Editing a helical minibinder against an Aphidius gifuensis DUF4806 protein

A proline sat in a loop just past the end of a helix, at one edge of the binding site on the DUF4806 domain-containing protein of Aphidius gifuensis. The rest of the site was mostly helical, mixing hydrophobic and polar side chains. The binder was an 87-residue minibinder. All structures and binding effects described here were model predictions, not experimental findings.

Target sequence, possibly one domain of the protein: MIRIKLNEILLILRDNRNNLDVESHAKFEFQQCQTVRDLQILNESLLDSNDRQKQFDTKIANLGGKSLQKSVAHAMITVMTDNVGAEVTWAGLKKDTVAISKLKIGELIISGIMLNKPQASENNVQEHMKDWIRRSSQRVAAAKKRLENKNNPTNLVRD

Starting binder: MEEEEEELERLYNLIFNIITSGNPLDELDKFAKKLVELFKELSENVKKAILAHLEKGYNYYKRTGDEYTSERFYRVYSALKKAYDEQ

Structure prediction before any mutation:
Amino acid sequence: MIRIKLNEILLILRDNRNNLDVESHAKFEFQQCQTVRDLQILNESLLDSNDRQKQFDTKIANLGGKSLQKSVAHAMITVMTDNVGAEVTWAGLKKDTVAISKLKIGELIISGIMLNKPQASENNVQEHMKDWIRRSSQRVAAAKKRLENKNNPTNLVRD
Amino acid sequence: MEEEEEELERLYNLIFNIITSGNPLDELDKFAKKLVELFKELSENVKKAILAHLEKGYNYYKRTGDEYTSERFYRVYSALKKAYDEQ
Repeated sequence: MIRIKLNEILLILRDNRNNLDVESHAKFEFQQCQTVRDLQILNESLLDSNDRQKQFDTKIANLGGKSLQKSVAHAMITVMTDNVGAEVTWAGLKKDTVAISKLKIGELIISGIMLNKPQASENNVQEHMKDWIRRSSQRVAAAKKRLENKNNPTNLVRD
Repeated sequence: MEEEEEELERLYNLIFNIITSGNPLDELDKFAKKLVELFKELSENVKKAILAHLEKGYNYYKRTGDEYTSERFYRVYSALKKAYDEQ
């Protein structure tokens, strides 16, 4: 019964994806930040515009995720690369590092996640963000290893 | 419990996407009517969670001055709240 009705609702979603009149988040576009400077520029663009802040939050909330951890991870990688994550800190205790907790972007990621998952506490969202940042160097190292393996005769093939 | 949370997450993600899509208001109202039919079959916990989620979305867009989006949240909320109160 519920599965049948959920399938009907999913068909409505499929139709809306094909409707060019149905793209509110298409009005706010930004490129994934490749450098800390890109992140600071994005942050500055948000500070002066309440409309851009709402559009950013809506984009974050629309990403979704099966769990709080996955929603946070999806939000973080949508905003910045693993390389950028490895260069920032949460609190800025490391000299000359950008602190995510001191940026408008950090605030908006938290609020966007909580728009999608209202049962989540701000503290829980923050802990997942801290964890994503702490593990960024590990993800960078793993990506380098996969690239080195791509030059191997046993390179991974999509087939 | 875990299956219920996954269904809530998927359903609310759909609801949020439709509300924030900017589609014509008559399409939003058609969606709300179909959503009411599904809503009536949901567990009490899921019903309460969806209403709380919609209220939080309404309040956010109202406080930030997005009257267009806040009214769209209110329309969906009102349809579901009416169904909830009539059970």

The binder's first helix met target A61, N62, L115 and N116, its second lay against the target's N-terminal helix, and its third ran from target K54 to the proline, P118. Each mutant was made from the working design, the best one so far, and compared with it.

The first mutant combined K34R, E37D and D66K. Binder K34 had rested on target I12, E37 had no steady partner, and D66 grazed target K54. Once these edits were made, the predicted interaction was undermined, and no reliable pose emerged. A lysine at 66 might have repelled target K54, but its effect could not be separated from the others.

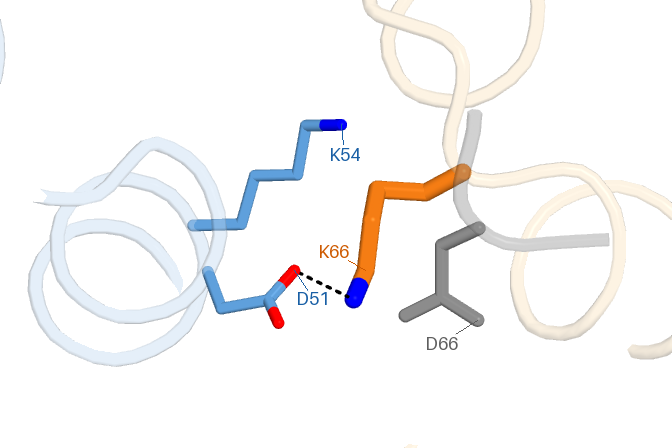
D66K near target D51 and K54, with the old side chain gray, the new one orange and target residues blue. Dashes in these pictures mark polar contacts in a single prediction; some don't hold up in repeat predictions, and the text doesn't count them.

K56R changed a third-helix lysine that lay against target P118. With this edit, the complex was predicted to form less readily, and its arrangement was uncertain. Arginine kept the charge, so its broad, polar tip may have suited the surface beside the proline poorly.

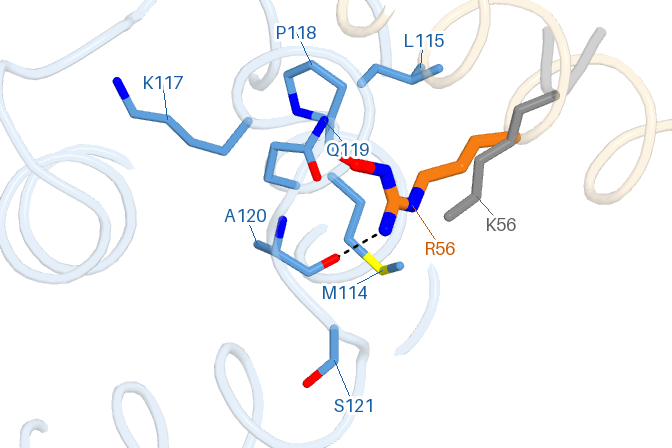
K56R with target M114, L115 and K117 through S121.

Y61L replaced a third-helix tyrosine that hydrogen-bonded to target T58. For this variant, predicted affinity fell, and the binder could not be placed with confidence. Leucine had neither the hydroxyl nor the reach of tyrosine, which probably mattered opposite a threonine.

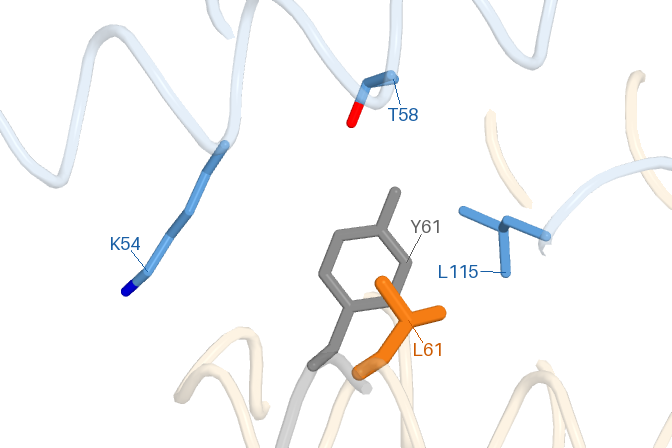
Y61L with target K54, T58 and L115.

E9Q, L38A and D66E came together. Binder E9 had brushed target G65 and K117, L38 had packed against target I2, K5 and I9, and D66 grazed target K54. The binder bearing them underperformed the working design in the prediction and had no dependable pose. Lost hydrophobic packing at 38 was a plausible cause, though untested alone.

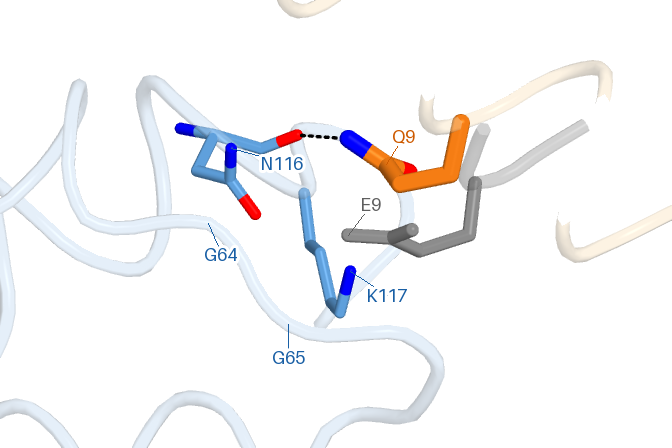
E9Q with target G64, G65, N116 and K117.

L14A shortened a first-helix leucine that only skimmed target I9. Once it was made, the modelled interaction was roughly preserved. Alanine lightly touched target I9, L10 and L13, while binder E3 formed a salt bridge with target R3 and binder N17 met target L13. These may have offset the lost bulk, and the starting binder remained the working design.

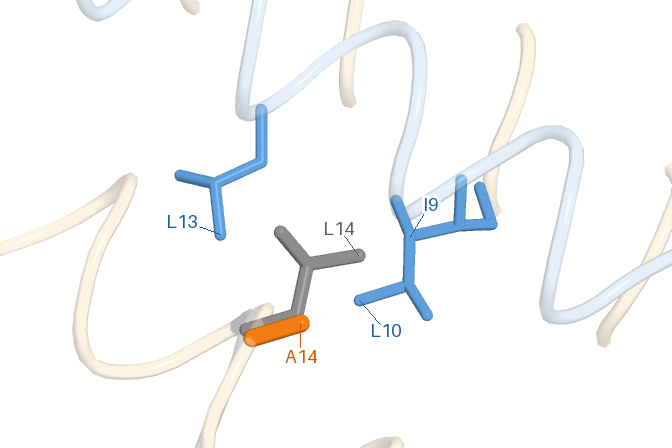
L14A with target I9, L10 and L13.

F16M altered the first-helix phenylalanine that packed against target A61, N62 and L115. With methionine there, the complex was expected to form less readily, and no trustworthy pose was found. Being hydrophobic was apparently insufficient, and a flat, rigid ring probably filled this spot better than a flexible chain.

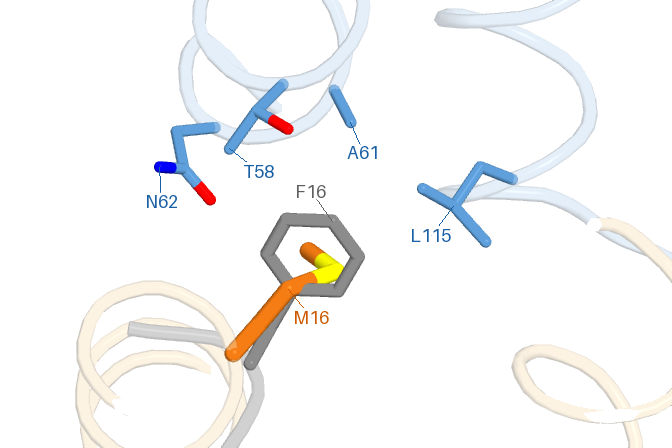
F16M with target T58, A61, N62 and L115.

The next mutant carried E9Q, E41Q and A52Y. Binder E9 had brushed target G65 and K117, E41 had leaned on target K5, and A52 had no stable contact. For this variant, predicted affinity rose, and it became the working design. The pose shifted: Q9 hydrogen-bonded to target N116, including its backbone, and lay against target K117, while Y52 covered target P118 and Q119. Q41 hardly touched target K5, and binder Y61 gained packing on target L115. An aromatic ring against proline and an amide against asparagine were both sensible pairings, but no single edit could be credited.

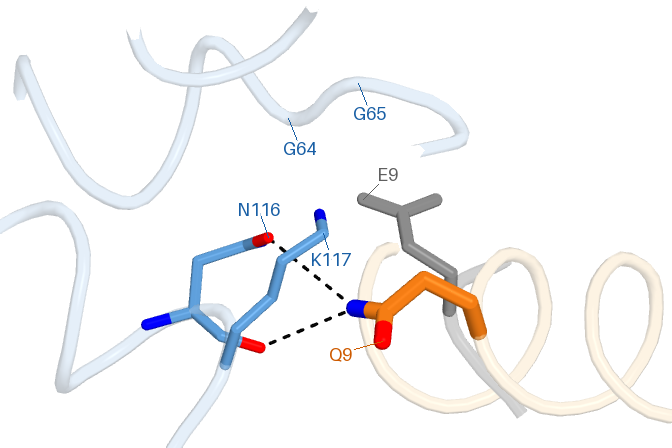
E9Q beside target G64, G65, N116 and K117.

Y60N replaced a third-helix tyrosine that hydrogen-bonded to target D57 and packed against both it and target L115. The binder bearing it was predicted to perform far worse than the working design, with no credible pose. Asparagine could form hydrogen bonds, but was probably too short to reach the aspartate and also cover the leucine.

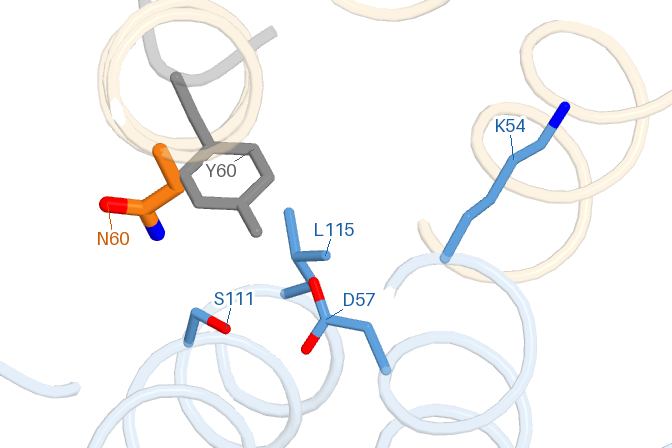
Y60N with target K54, D57, S111 and L115.

P24S changed a binder loop residue with no lasting target contact. Once it was made, the computed interaction held about level. Serine found no partner either, and binder Q9 lost its packing on target K117 at no evident cost. The edit was not kept.

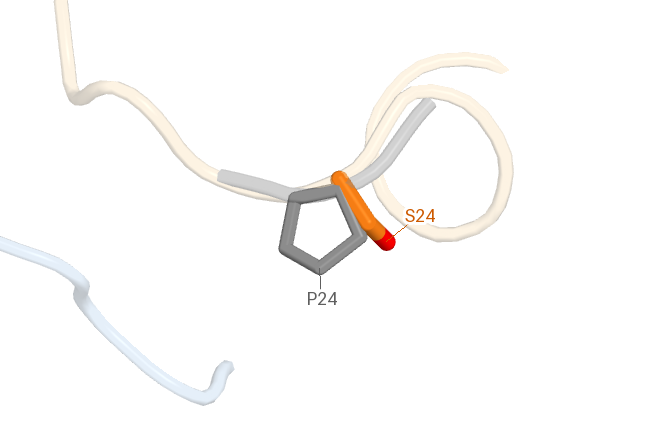
P24S with the old binder laid onto the new pose and no target residue close enough to draw.

Y12K exchanged a first-helix tyrosine that lay against target N116. With this edit, the complex was predicted to form far less readily, and the pose was unresolved. The ring had likely given the asparagine a broad surface to rest on, which a slender, charged lysine could not supply.

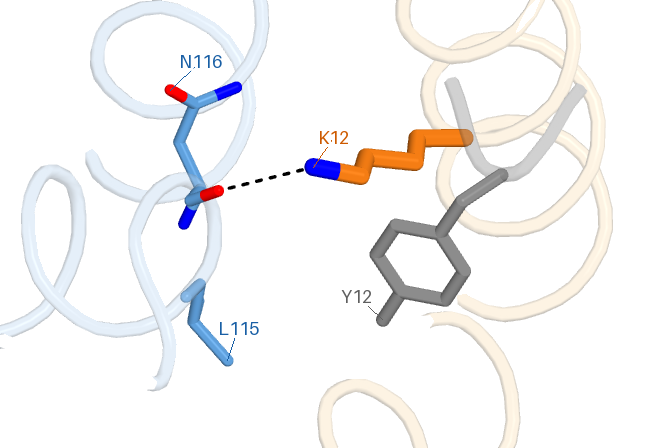
Y12K with target L115 and N116.

H53N edited a third-helix histidine that packed against target P118 and Q119. For this variant, predicted affinity rose sharply, and it became the working design. Asparagine kept only the proline contact, and binder R10 came near the like-charged target R3. These contacts did not explain the gain, although a smaller residue may have let the target loop sit more comfortably.

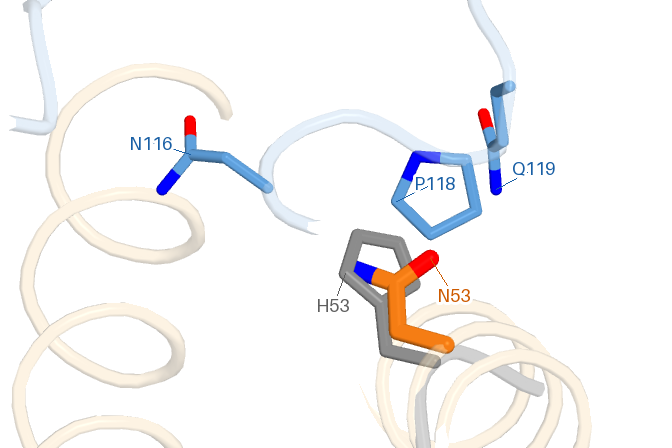
H53N with target N116, P118 and Q119.

K56Y returned to the binder lysine lying against target P118. The binder bearing it outperformed the working design by a wide predicted margin and took its place. Tyrosine kept the proline contact and extended to target M114 and L115, while binder Q9 lost its hydrogen bonds to target N116. The patch seemed to favor an uncharged ring over a long cation, consistent with the earlier setback from arginine.

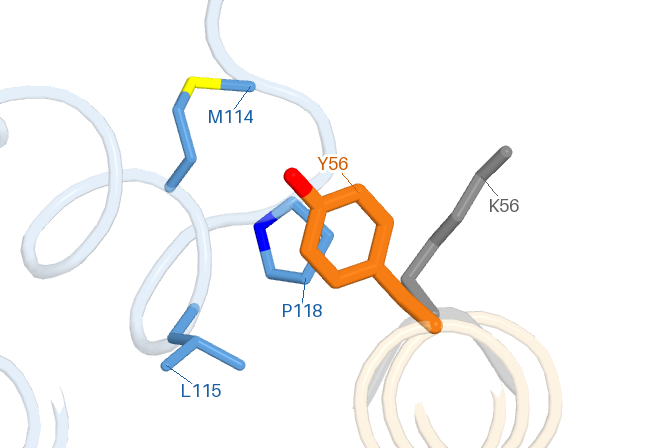
K56Y with target M114, L115 and P118.

E37D, this time alone, shortened a second-helix glutamate with no steady partner. Once it was made, the predicted interaction was essentially preserved. Aspartate also stayed clear of the target and was not adopted. This pointed to K34R or D66K in the first mutant's decline, though the binder had changed since then.

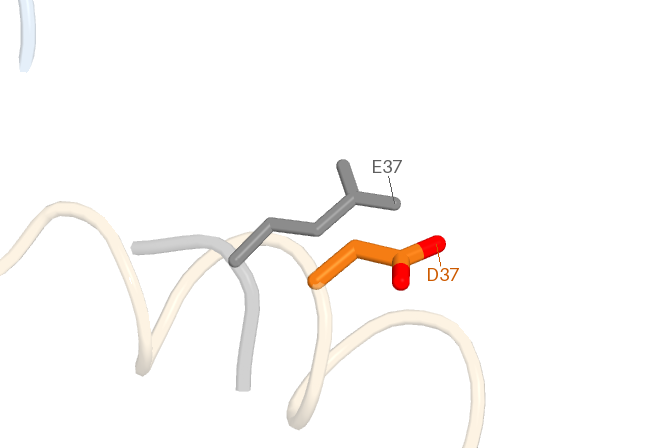
E37D, with no target residue near enough to draw.

E6L, F16R and N53Q were made together. Binder E6 had no regular contact, F16 packed against target A61, N62 and L115, and N53 against target P118. With these edits, the complex was expected to form less readily. In a shifted pose, L6 remained unengaged, and R16 touched target T58 and A61 and hydrogen-bonded to target N62, but left target L115. Q53 kept the proline contact and bonded to the backbone of target N116, whose bond with binder N13 gave way to one with binder Q9. N13 turned to target N62, and binder T20 lost target T58 and N62. Losing the ring at 16 was a likely cause, as with methionine, though it was not isolated here.

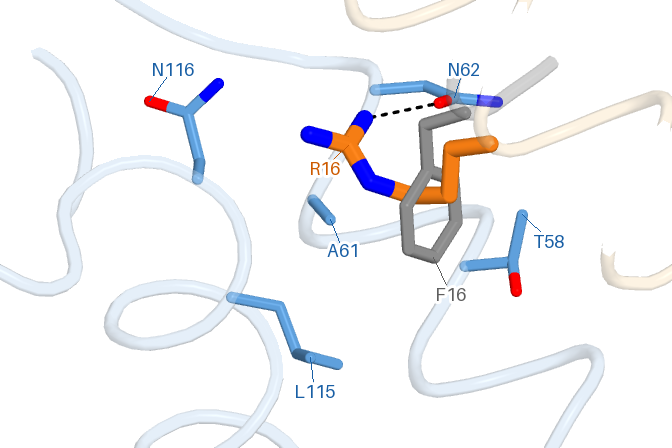
F16R with target T58, A61, N62, L115 and N116.

Another mutant joined E6D, Y61D and D66T. Binder E6 was unengaged, Y61 hydrogen-bonded to target T58 and packed on target L115, and D66 now lay against target K54. For this variant, predicted affinity fell steeply, leaving no reliable pose. Putting a short acid beside the target leucine and removing one beside the target lysine could both have hurt, but their shares were unknown.

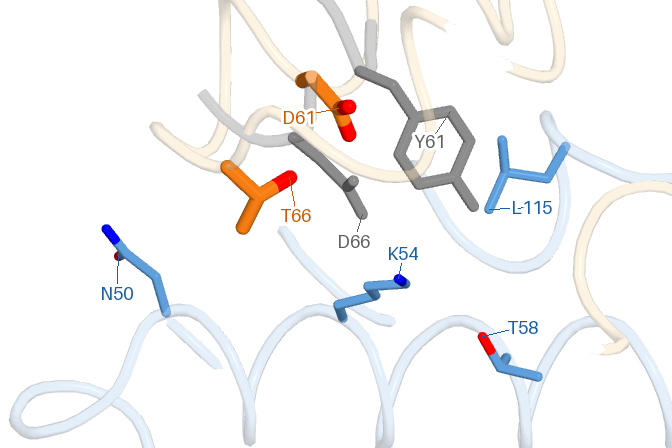
D66T and Y61D with target N50, K54, T58 and L115.

N23Q lengthened a binder loop residue that rested on target L20. The binder bearing it performed like the working design in the prediction and was set aside. Glutamine kept that contact, suggesting either amide served. Binder R10 moved away from target R3 without apparent benefit.

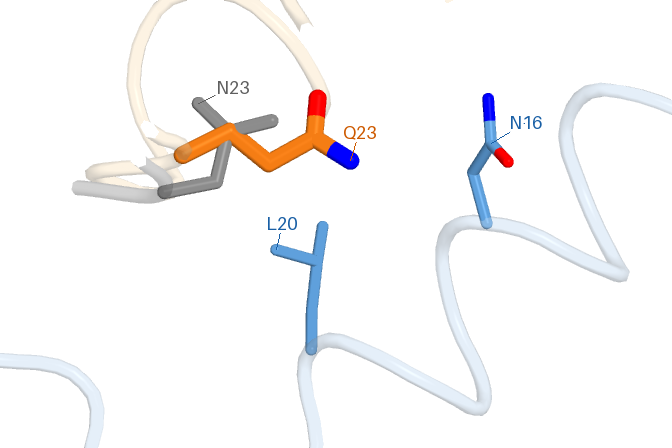
N23Q with target N16 and L20.

L42W enlarged a binder loop residue that grazed target I2. Once it was made, the modelled interaction was about as strong as before. Tryptophan packed on target I4, binder L38 reached target E8, and binder Q9 regained its bonds to target N116. Binder R10 left target R3, and binder T64 lost its backbone hydrogen bond with target K54. The changes may have cancelled, and the edit was not retained.

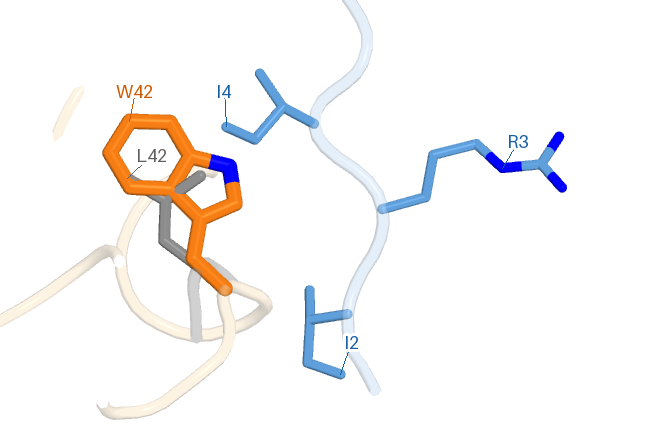
L42W with target I2, R3 and I4.

E27K reversed the charge of a second-helix residue lying against target L20. With this edit, the complex was predicted to form about as readily. Lysine only brushed target N19, while binder Q9 bonded to target N116 and binder Y60 touched target S111. Charge seemed to matter little here, and the working design stood.

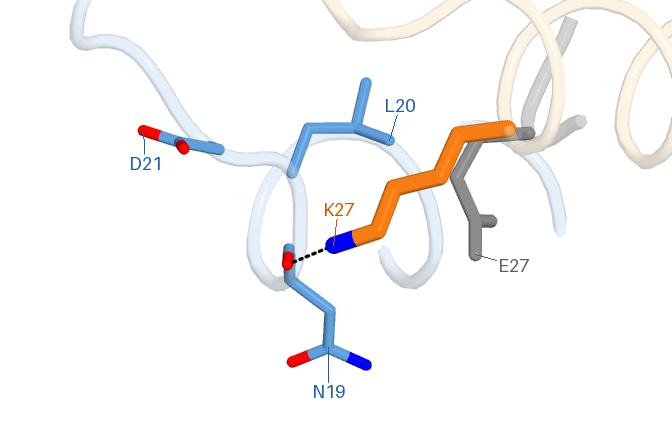
E27K with target N19, L20 and D21.

The best design overall was the one completed by K56Y, which also carried E9Q, E41Q, A52Y and H53N. It was predicted to bind far better than the start, with a confidently modelled interface.

Final binder: MEEEEEELQRLYNLIFNIITSGNPLDELDKFAKKLVELFKQLSENVKKAILYNLEYGYNYYKRTGDEYTSERFYRVYSALKKAYDEQ

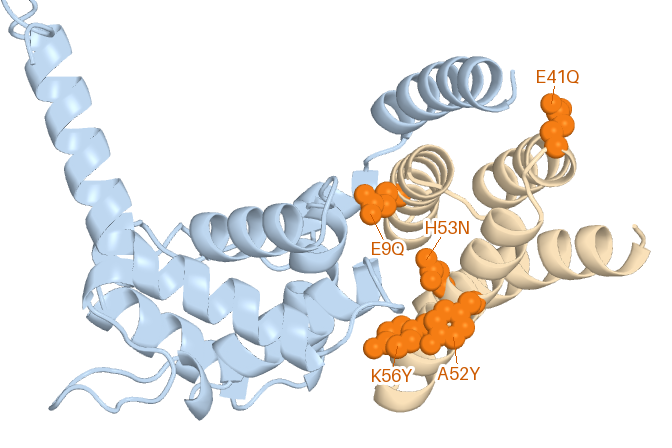
The final complex, with the target pale blue, the binder pale orange and side chains that differ from the start as orange spheres.

The predictions favored aromatic side chains around the target stretch from M114 to Q119. Binder F16, Y56, Y60 and Y61 all met target L115, with Y60 and Y61 also hydrogen-bonding to target D57 and T58, and earlier models placed binder Y12 against target N116. Beside target P118, they favored tyrosine at binder position 56 and a small amide at 53. Y52 fitted this pattern, but was never tested alone.

Binder N13 and T20 supplied hydrogen bonds to target N116 and N62, while L11, L14, F31 and L38 covered the target's hydrophobic N-terminal helix. Aspartate at binder position 66, beside target K54, seemed prudent to keep, although it was only replaced alongside other edits. The individual edits at binder positions 14, 23, 24, 27, 37 and 42 made little difference, and restoring Q9's hydrogen bonds brought no clear gain. Above all, the predictions argued against trading the binder's rings at 12, 16, 60 and 61 for shorter, flexible or charged side chains, and against a positive charge at 56.